# Recognizing a helical patch on a heptose phosphatase

An aspartate stands on a helix of D,D-heptose 1,7-bisphosphate phosphatase, with two more acidic residues close by, a nonpolar patch beside it and a pair of arginines on a neighboring loop. This enzyme, from the Bacteroidota/Chlorobiota group, is the target of a 65-residue minibinder. Every structure and every change in binding described here is computed, not measured.

Target sequence: MIPMRKALFLDRDGVINERLMGDYVRRPEQLHVLDDVIPILLGARQRGYLLVLISNQQGVGKGLMSMQDLDSVNAAAQQKLRTFGAELDAIYVCTDLAGSGSRRRKPEPGMLLEAIDDHDLDPAQCWFLGDTLTDAQAGRAAAVYTALVGEHDRADADIVAPSLAAITAPLLAALDHQ

Starting binder: VIVVTLHLSPDDAAELLERLRRIARERPDELTPVTAVPGTVGGKRVTKYRAFDSDGNLLTITVPR

Here is the predicted structure of the unmutated complex.
Amino acid sequence: MIPMRKALFLDRDGVINERLMGDYVRRPEQLHVLDDVIPILLGARQRGYLLVLISNQQGVGKGLMSMQDLDSVNAAAQQKLRTFGAELDAIYVCTDLAGSGSRRRKPEPGMLLEAIDDHDLDPAQCWFLGDTLTDAQAGRAAAVYTALVGEHDRADADIVAPSLAAITAPLLAALDHQ
Amino acid sequence: VIVVTLHLSPDDAAELLERLRRIARERPDELTPVTAVPGTVGGKRVTKYRAFDSDGNLLTITVPR
């Protein structure tokens, strides 16, 4: 019997890369990886966590960018992360529009459930790191632990901190105790 | 919400999939359309058939290829 695995789920915009205010990251040159996420990714990998991206990308559903555009942006992110040894193990995206009744679009947990099935994950050993409340809501609906960066109430997630730099130590300490 | 995964032979899967597809067609508020994706289980190639129920649970039927 293969033991169940554990994952660190991550949002892309605002966690992996700098969020573009009022726009979508549509081209690789618009993608700027946040250096402060690198110690988190490396620390989670060292602790045996799969690194899994969970991203809402309704810009594709709106016709503002193609799936090829999205693939190019995600490939650029992976290429940059690879230079640090922090390449993600899997990527899940949802292109459904807000208000469409989607079961996959965060805060719905569908993409997390797909990853749990695909990777034989134990949700009770998984964490979701995000920067918006919808990330924590999706994580909690899928029964994973939650971590939020930014201005949030302490009750919004299992760990809340103002920045990636500030959340690194408490998050990695939590991963040690799984 | 949870994942429910069934590992079925092609023949058993065909019978269940026919019923699920009928439910999704006749009662779309109870079950989403069934999708099929390739996957790997224990190093062996499979097809995963997936649908979400009205509560948001994921049903996966895994069939060897």
């Amino acid at each position: 019997m293969i033991p169940m695995r554990k994952a660190l789920f991550l949002d892309r915009d605002g966690v992996i890369n700098e969020r573009l205010m009022g726009d979508y990251v549509r081209r690789p040159e618009q993608l700027h990886v946040l250096d402060d996420v690198i110690p988190i990714l490396l620390g989670a990998r060292q602790r045996g966590y799969l690194l899994v991206l969970i991203s809402n990308q309704q810009g594709v559903g709106k016709g503002l960018m193609s799936m090829q555009d999205l693939d190019s942006v995600n490939a650029a992110a992976q290429q940059k992360l690879r230079t640090f040894g922090a390449e993600l193990d899997a990527i899940y995206v949802c292109t459904d529009l807000a208000g469409s009744g989607s079961r996959r679009r965060k805060p719905e947990p569908g993409m997390l459930l797909e990853a749990i099935d695909d990777h034989d994950l134990d949700p009770a050993q998984c964490w979701f790191l995000g920067d918006t409340l919808t990330d924590a809501q999706a994580g909690r609906a899928a029964a994973v632990y939650t971590a939020l960066v930014g201005e949030h109430d302490r009750a919004d997630a299992d760990i809340v901190a103002p920045s990636l730099a500030a959340i690194t130590a408490p998050l990695l300490a939590a991963l040690d105790h799984q | 919400v949870i994942v429910v995964t069934l590992h079925l032979s092609p023949d058993d899967a065909a019978e269940l999939l026919e019923r699920l597809r009928r439910i999704a067609r006749e009662r779309p508020d109870e079950l989403t359309p069934v999708t099929a994706v390739p996957g790997t289980v224990g190093g062996k190639r499979v097809t995963k058939y997936r649908a979400f129920d009205s509560d948001g649970n994921l049903l996966t039927i895994t069939v060897p290829r």

The aspartate is the target's D117, which the binder approaches mainly with its β-strands. Residues numbered above 100 belong to the target, and all others to the binder. Each trial edits the incumbent, the best design so far.

## Trial 1

Against the starting design, the variant with V1->R, K48->N, F52->D and S54->Y loses heavily on predicted affinity. It has no reliable pose, so explanations rest on the original contacts. V1 lies against the target's P109 and L113, K48 pairs with D117 and D118, and F52 rests on R103, R104 and G110. Putting charges in both nonpolar positions while neutralizing the lysine plausibly undermines all three.

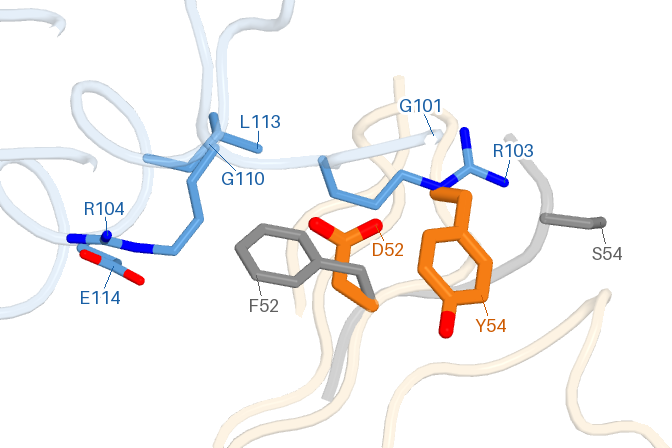
F52->D and S54->Y are overlaid on the earlier pose near target R103, R104 and G110, with old side chains gray, new ones orange and target residues blue. Throughout, dashed lines are the polar contacts of just the one model drawn; the description keeps to bonds found in a majority of the models.

## Trial 2

For predicted binding, K48->Y, F52->Y and L58->Y together are strongly unfavorable. No dependable pose emerges. Tyrosine cannot reproduce the salt bridges of K48, and it may be too large to replace L58, which sits on the fourth strand against the target's L113 and E114.

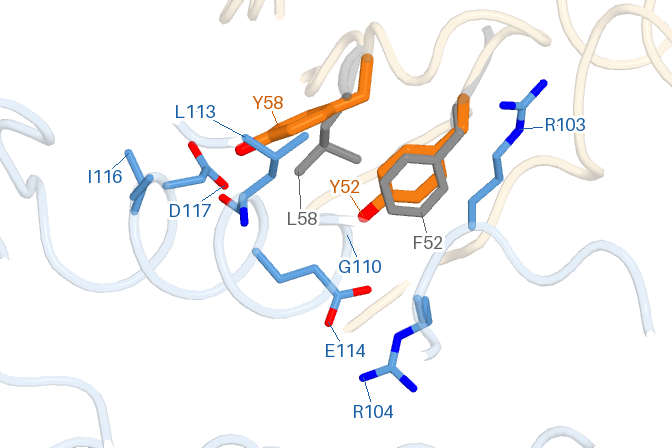
F52->Y and L58->Y are overlaid on the earlier pose near target R103, L113 and E114.

## Trial 3

The pair T32->E and L58->W pushes predicted binding sharply downward. The variant cannot be placed with confidence. Since T32, in a loop, only grazes the target's R103, crowding by tryptophan at L113 and E114 is the likelier cause.

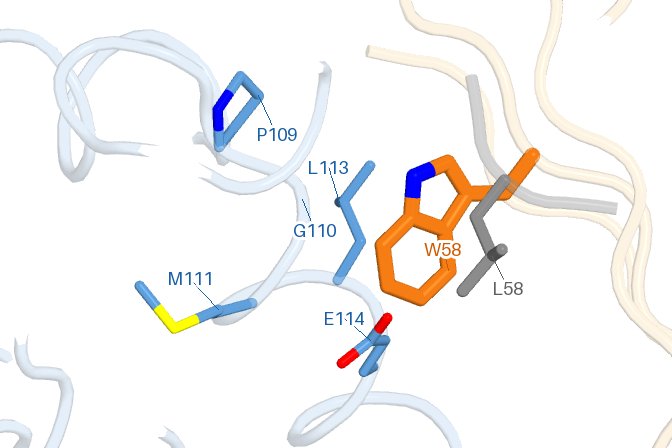
L58->W is overlaid on the earlier pose near target L113 and E114.

## Trial 4

With K48->L and F52->Y, the binder loses much of its predicted affinity. Its position becomes uncertain. On the third strand, leucine offers no charge to the target's aspartates, and tyrosine brings a hydroxyl to the ring near G110. Either could be responsible.

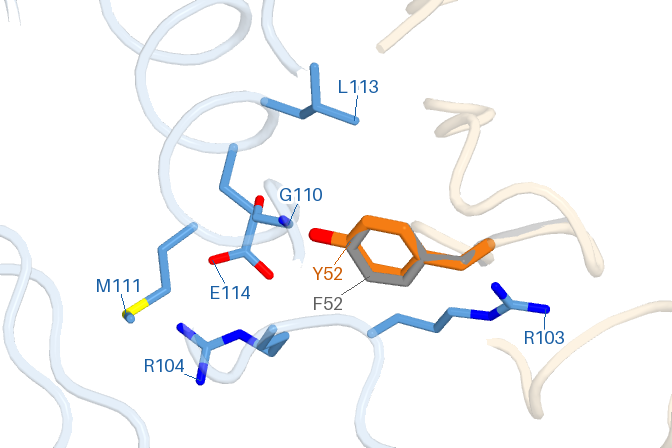
F52->Y is overlaid on the earlier pose near target R103, R104 and G110.

## Trial 5

Judged against the incumbent, the variant with V1->A, V3->F, D53->Q and G56->A has a far looser predicted hold. No pose is trustworthy. In the incumbent, the two valines cover the target's P109, L113, I116 and D117, so shrinking one and enlarging the other may spoil the fit. D53 bonds to R103 through its backbone, and G56 makes only glancing contact.

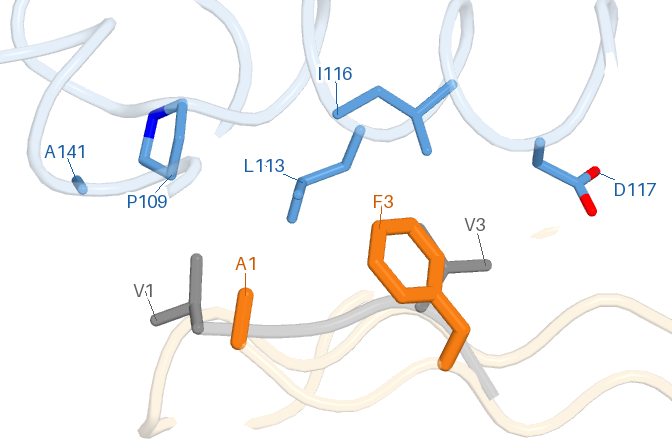
V3->F and V1->A are shown with target P109, L113, I116, D117 and A141.

## Trial 6

The variant with K48->R, F52->M and N57->E trails the incumbent by far on predicted affinity. It finds no convincing pose. Arginine retains the charge facing the target's aspartates, so that charge alone is evidently not enough. Flexible methionine may substitute poorly for the flat ring of F52, while N57 has little contact to lose.

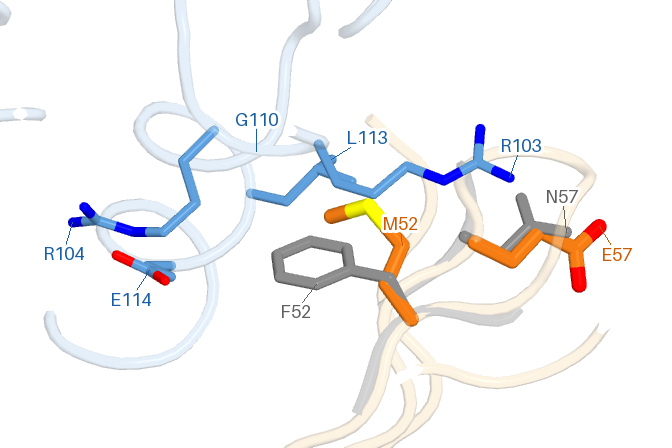
F52->M and N57->E are overlaid on the earlier pose near target R103, G110 and L113.

## Trial 7

The predicted effect of R50->N with D53->Q is highly unfavorable. The docking is unresolved. From the third strand, R50 lies along the target's E114, hydrogen-bonds to its backbone and forms salt bridges with D117 and D118. Short, neutral asparagine probably cannot do that work, although the second edit may also contribute.

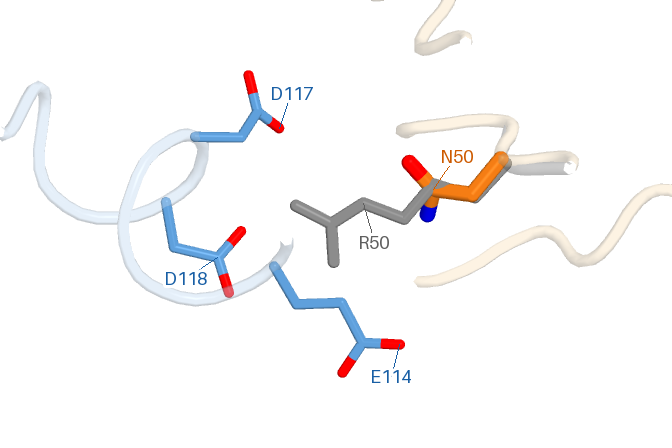
R50->N is overlaid on the earlier pose near target E114, D117 and D118.

## Trial 8

Together, K48->E and F52->I drive modelled binding steeply downward. No clear binding arrangement remains. Glutamate would face the target's D117 and D118 with like charge, and branched isoleucine lacks the flat face that F52 presents to the arginine loop.

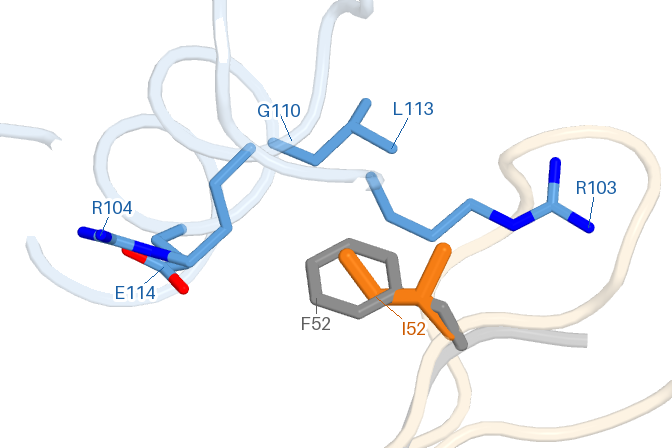
F52->I is overlaid on the earlier pose near target R103, R104 and G110.

## Trial 9

With S9->K, G42->R, S54->A and D55->K, the binder gains predicted affinity, and this variant becomes the incumbent. All four edits lie in loops. A54 keeps the backbone hydrogen bond to the target's R103, which needs no serine hydroxyl. Position 55 gives up a faint contact with R103, and positions 9 and 42 stay clear of the target. Added positive charge may suit the acidic helix, but no new contact explains the gain.

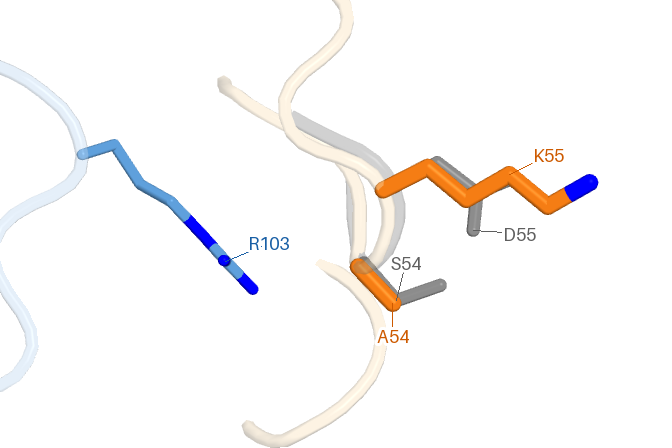
S54->A and D55->K are shown with target R103.

## Trial 10

Compared with the new incumbent, the variant with V1->L, V3->P, F52->L and T60->S is predicted to hold the target far more loosely. Its pose is unreliable. V3 and T60 both rest against the target's D117 in the incumbent. Proline may distort the first strand, and leucine changes the shape of the nonpolar contacts at positions 1 and 52.

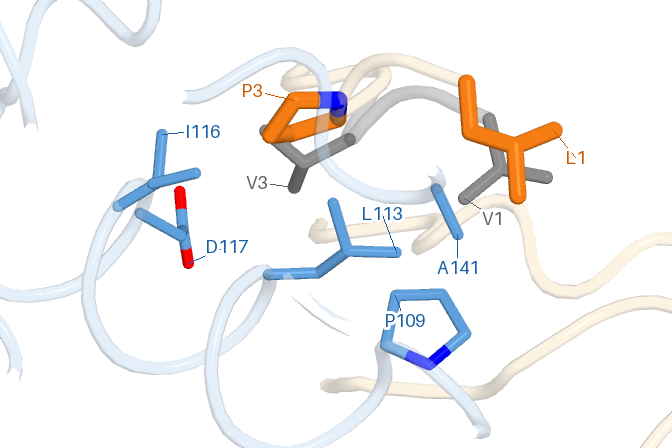
V1->L and V3->P are shown with target P109, L113, I116, D117 and A141.

## Trial 11

Against the incumbent, the variant with V1->S, D29->S and K48->L loses by a wide margin on predicted affinity. It cannot be docked with any certainty. D29 has no lasting target contact, so suspicion falls on the other two edits: a small polar group facing the target's P109 and L113, and an uncharged one facing D117 and D118.

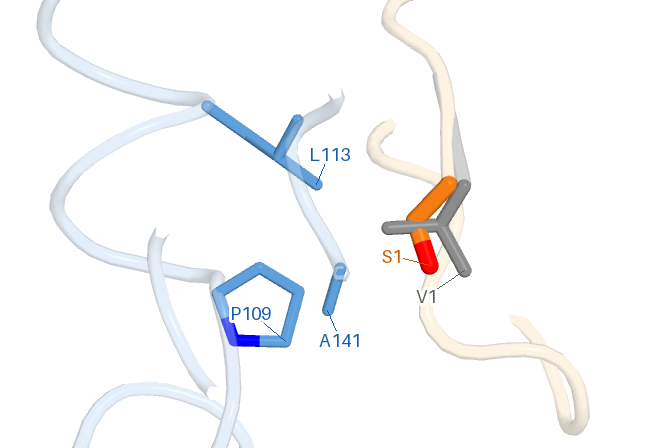
V1->S is shown with target P109, L113 and A141.

## Trial 12

For predicted binding, I2->R, K44->R and T60->S together are favorable, and all three are carried forward. On the fourth strand, S60 hydrogen-bonds to the target's D117, where threonine only packed. K48 gains a bond to the D117 backbone but loses its salt bridge to D118, and T5 loses its bond to D117. Position 2 still only brushes L113, and position 44 makes no stable contact.

The rearranged bonding may help, as may the extra positive charge, but neither is isolated. T60->S also appears in trial 10, a reminder that a combined result cannot be assigned to each edit.

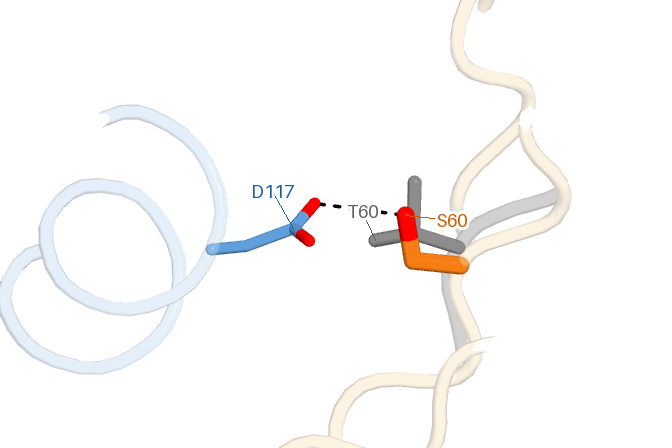
T60->S is shown with target D117.

## Trial 13

The combination R50->Q, F52->Y and A54->E sends predicted binding far downward. No credible pose results. Glutamine can donate hydrogen bonds but cannot replace the charge R50 offers to the target's D117 and D118. The added hydroxyl may also disturb the seat of F52, which by now includes E114.

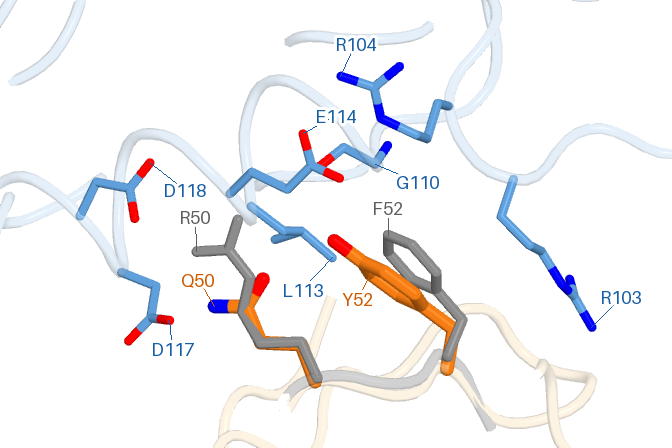
F52->Y and R50->Q are overlaid on the earlier pose near target R103, E114, D117 and D118.

## Trial 14

The binder with R2->N and K48->Y suffers a large loss of predicted affinity. Its placement is again doubtful. R2 is peripheral, whereas K48 engages the target's D117 through both side chain and backbone. That loss probably matters more, though both edits remove a positive charge.

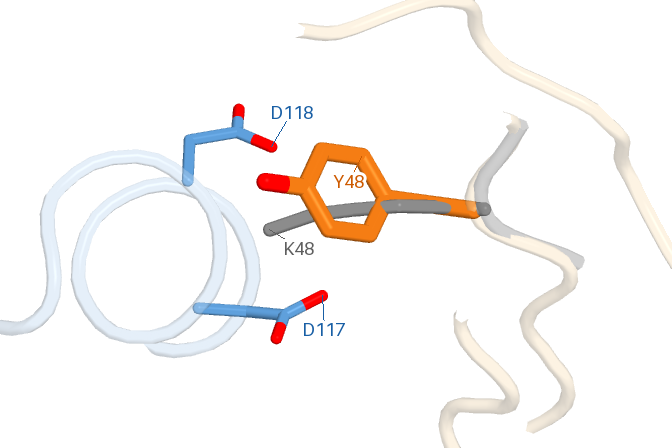
K48->Y is overlaid on the earlier pose near target D117 and D118.

## Trial 15

Judged against the incumbent, the variant with V4->I and H7->E has a firmer predicted hold, and it takes over. Neither of these first-strand positions touches the target consistently, before or after, so contacts do not explain the result. Steadier packing within the binder is one possibility.

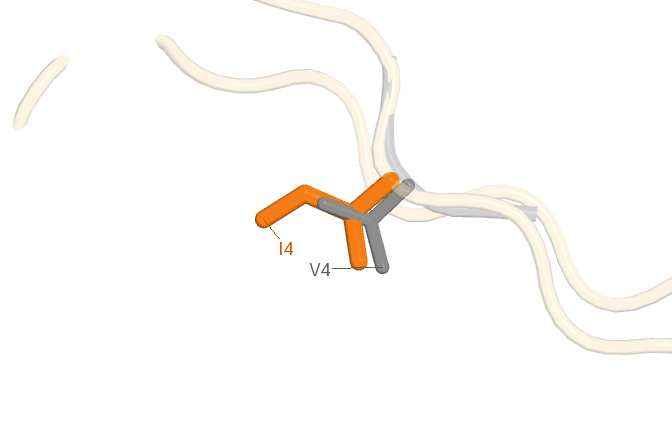
V4->I is shown with no target residue close enough to draw.

## Trial 16

The variant with R2->G, F52->H, D53->S and A54->Y falls far behind the incumbent on predicted affinity. H52 gains a hydrogen bond to the target's E114 and still lies against R103, G110 and E114, but no longer against R104. V1 loses contact with L113, perhaps because the neighboring glycine loosens the terminus. Positions 53 and 54 keep their backbone bonds to R103. The new polar contact appears not to repay the lost packing.

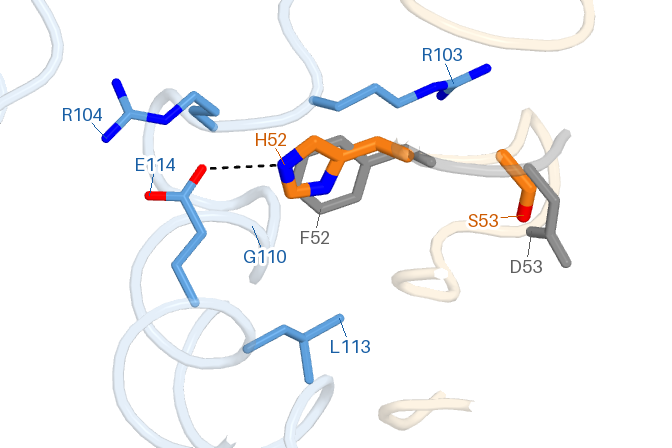
F52->H and D53->S are shown with target R103, R104, G110 and E114.

## Trial 17

The predicted effect of R2->F with G56->Y is strongly unfavorable. F2 remains at the fringe of the target's L113. Y56, on the fourth strand, presses against R103 and E108, and T32 also settles against R103, but the backbone bond from A54 to R103 disappears. The bulky ring may gain its contacts by displacing the binder's adjacent loop.

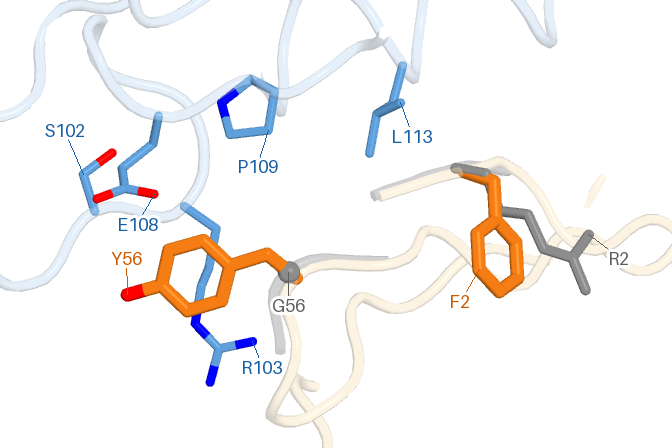
G56->Y and R2->F are shown with target R103, E108 and L113.

## Trial 18

Together, R50->L and S60->I pull modelled binding a long way downward. No pose can be assigned confidently. Both edits replace a polar partner of the target's D117 with a hydrocarbon, which would bury the carboxylate while removing a salt bridge and a hydrogen bond.

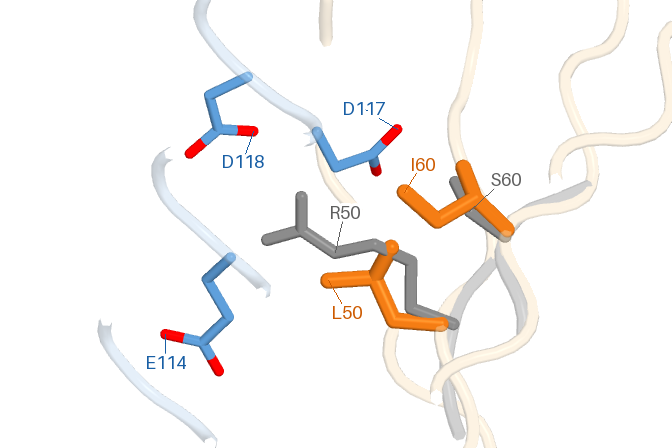
R50->L and S60->I are overlaid on the earlier pose near target E114, D117 and D118.

## The resulting design

The best design is the trial 15 variant, which accumulates the edits of trials 9, 12 and 15. It is predicted to bind far better than the start, and its interface is modelled with confidence.

Final binder: VRVITLELKPDDAAELLERLRRIARERPDELTPVTAVPGTVRGRRVTKYRAFDAKGNLLSITVPR

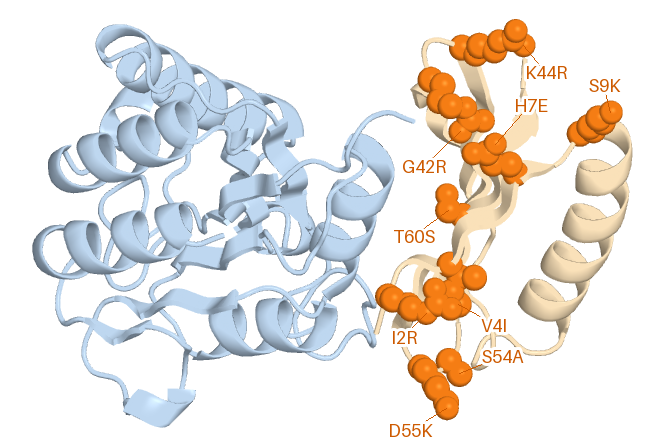
The final complex is shown with the target pale blue, the binder pale orange and side chains that differ from the start as orange spheres.

## What the target asks of a binder

Every trial combines edits, so preferences at single positions are inferences. Around the target's D117 and D118, the predictions favor positive charge and hydrogen-bond donors: R50 bridging both aspartates, with K48 and a small hydroxyl at position 60 addressing D117.

On the nonpolar patch, they favor compact aliphatic side chains: V1 on P109 and L113, with a backbone bond to A141, V3 on L113 and I116, and L58 on L113 and E114. Phenylalanine suits position 52, between G110 and the arginine loop, since every variant replacing it fares far worse. Positions 53 and 54 hold R103 through their backbones, and alanine suffices at 54.

The predictions argue against neutral or acidic residues at 48 and 50, bulky rings at 56 and 58, and reshaping either valine. They favor keeping these central contacts intact and editing the surrounding loops and supporting strands.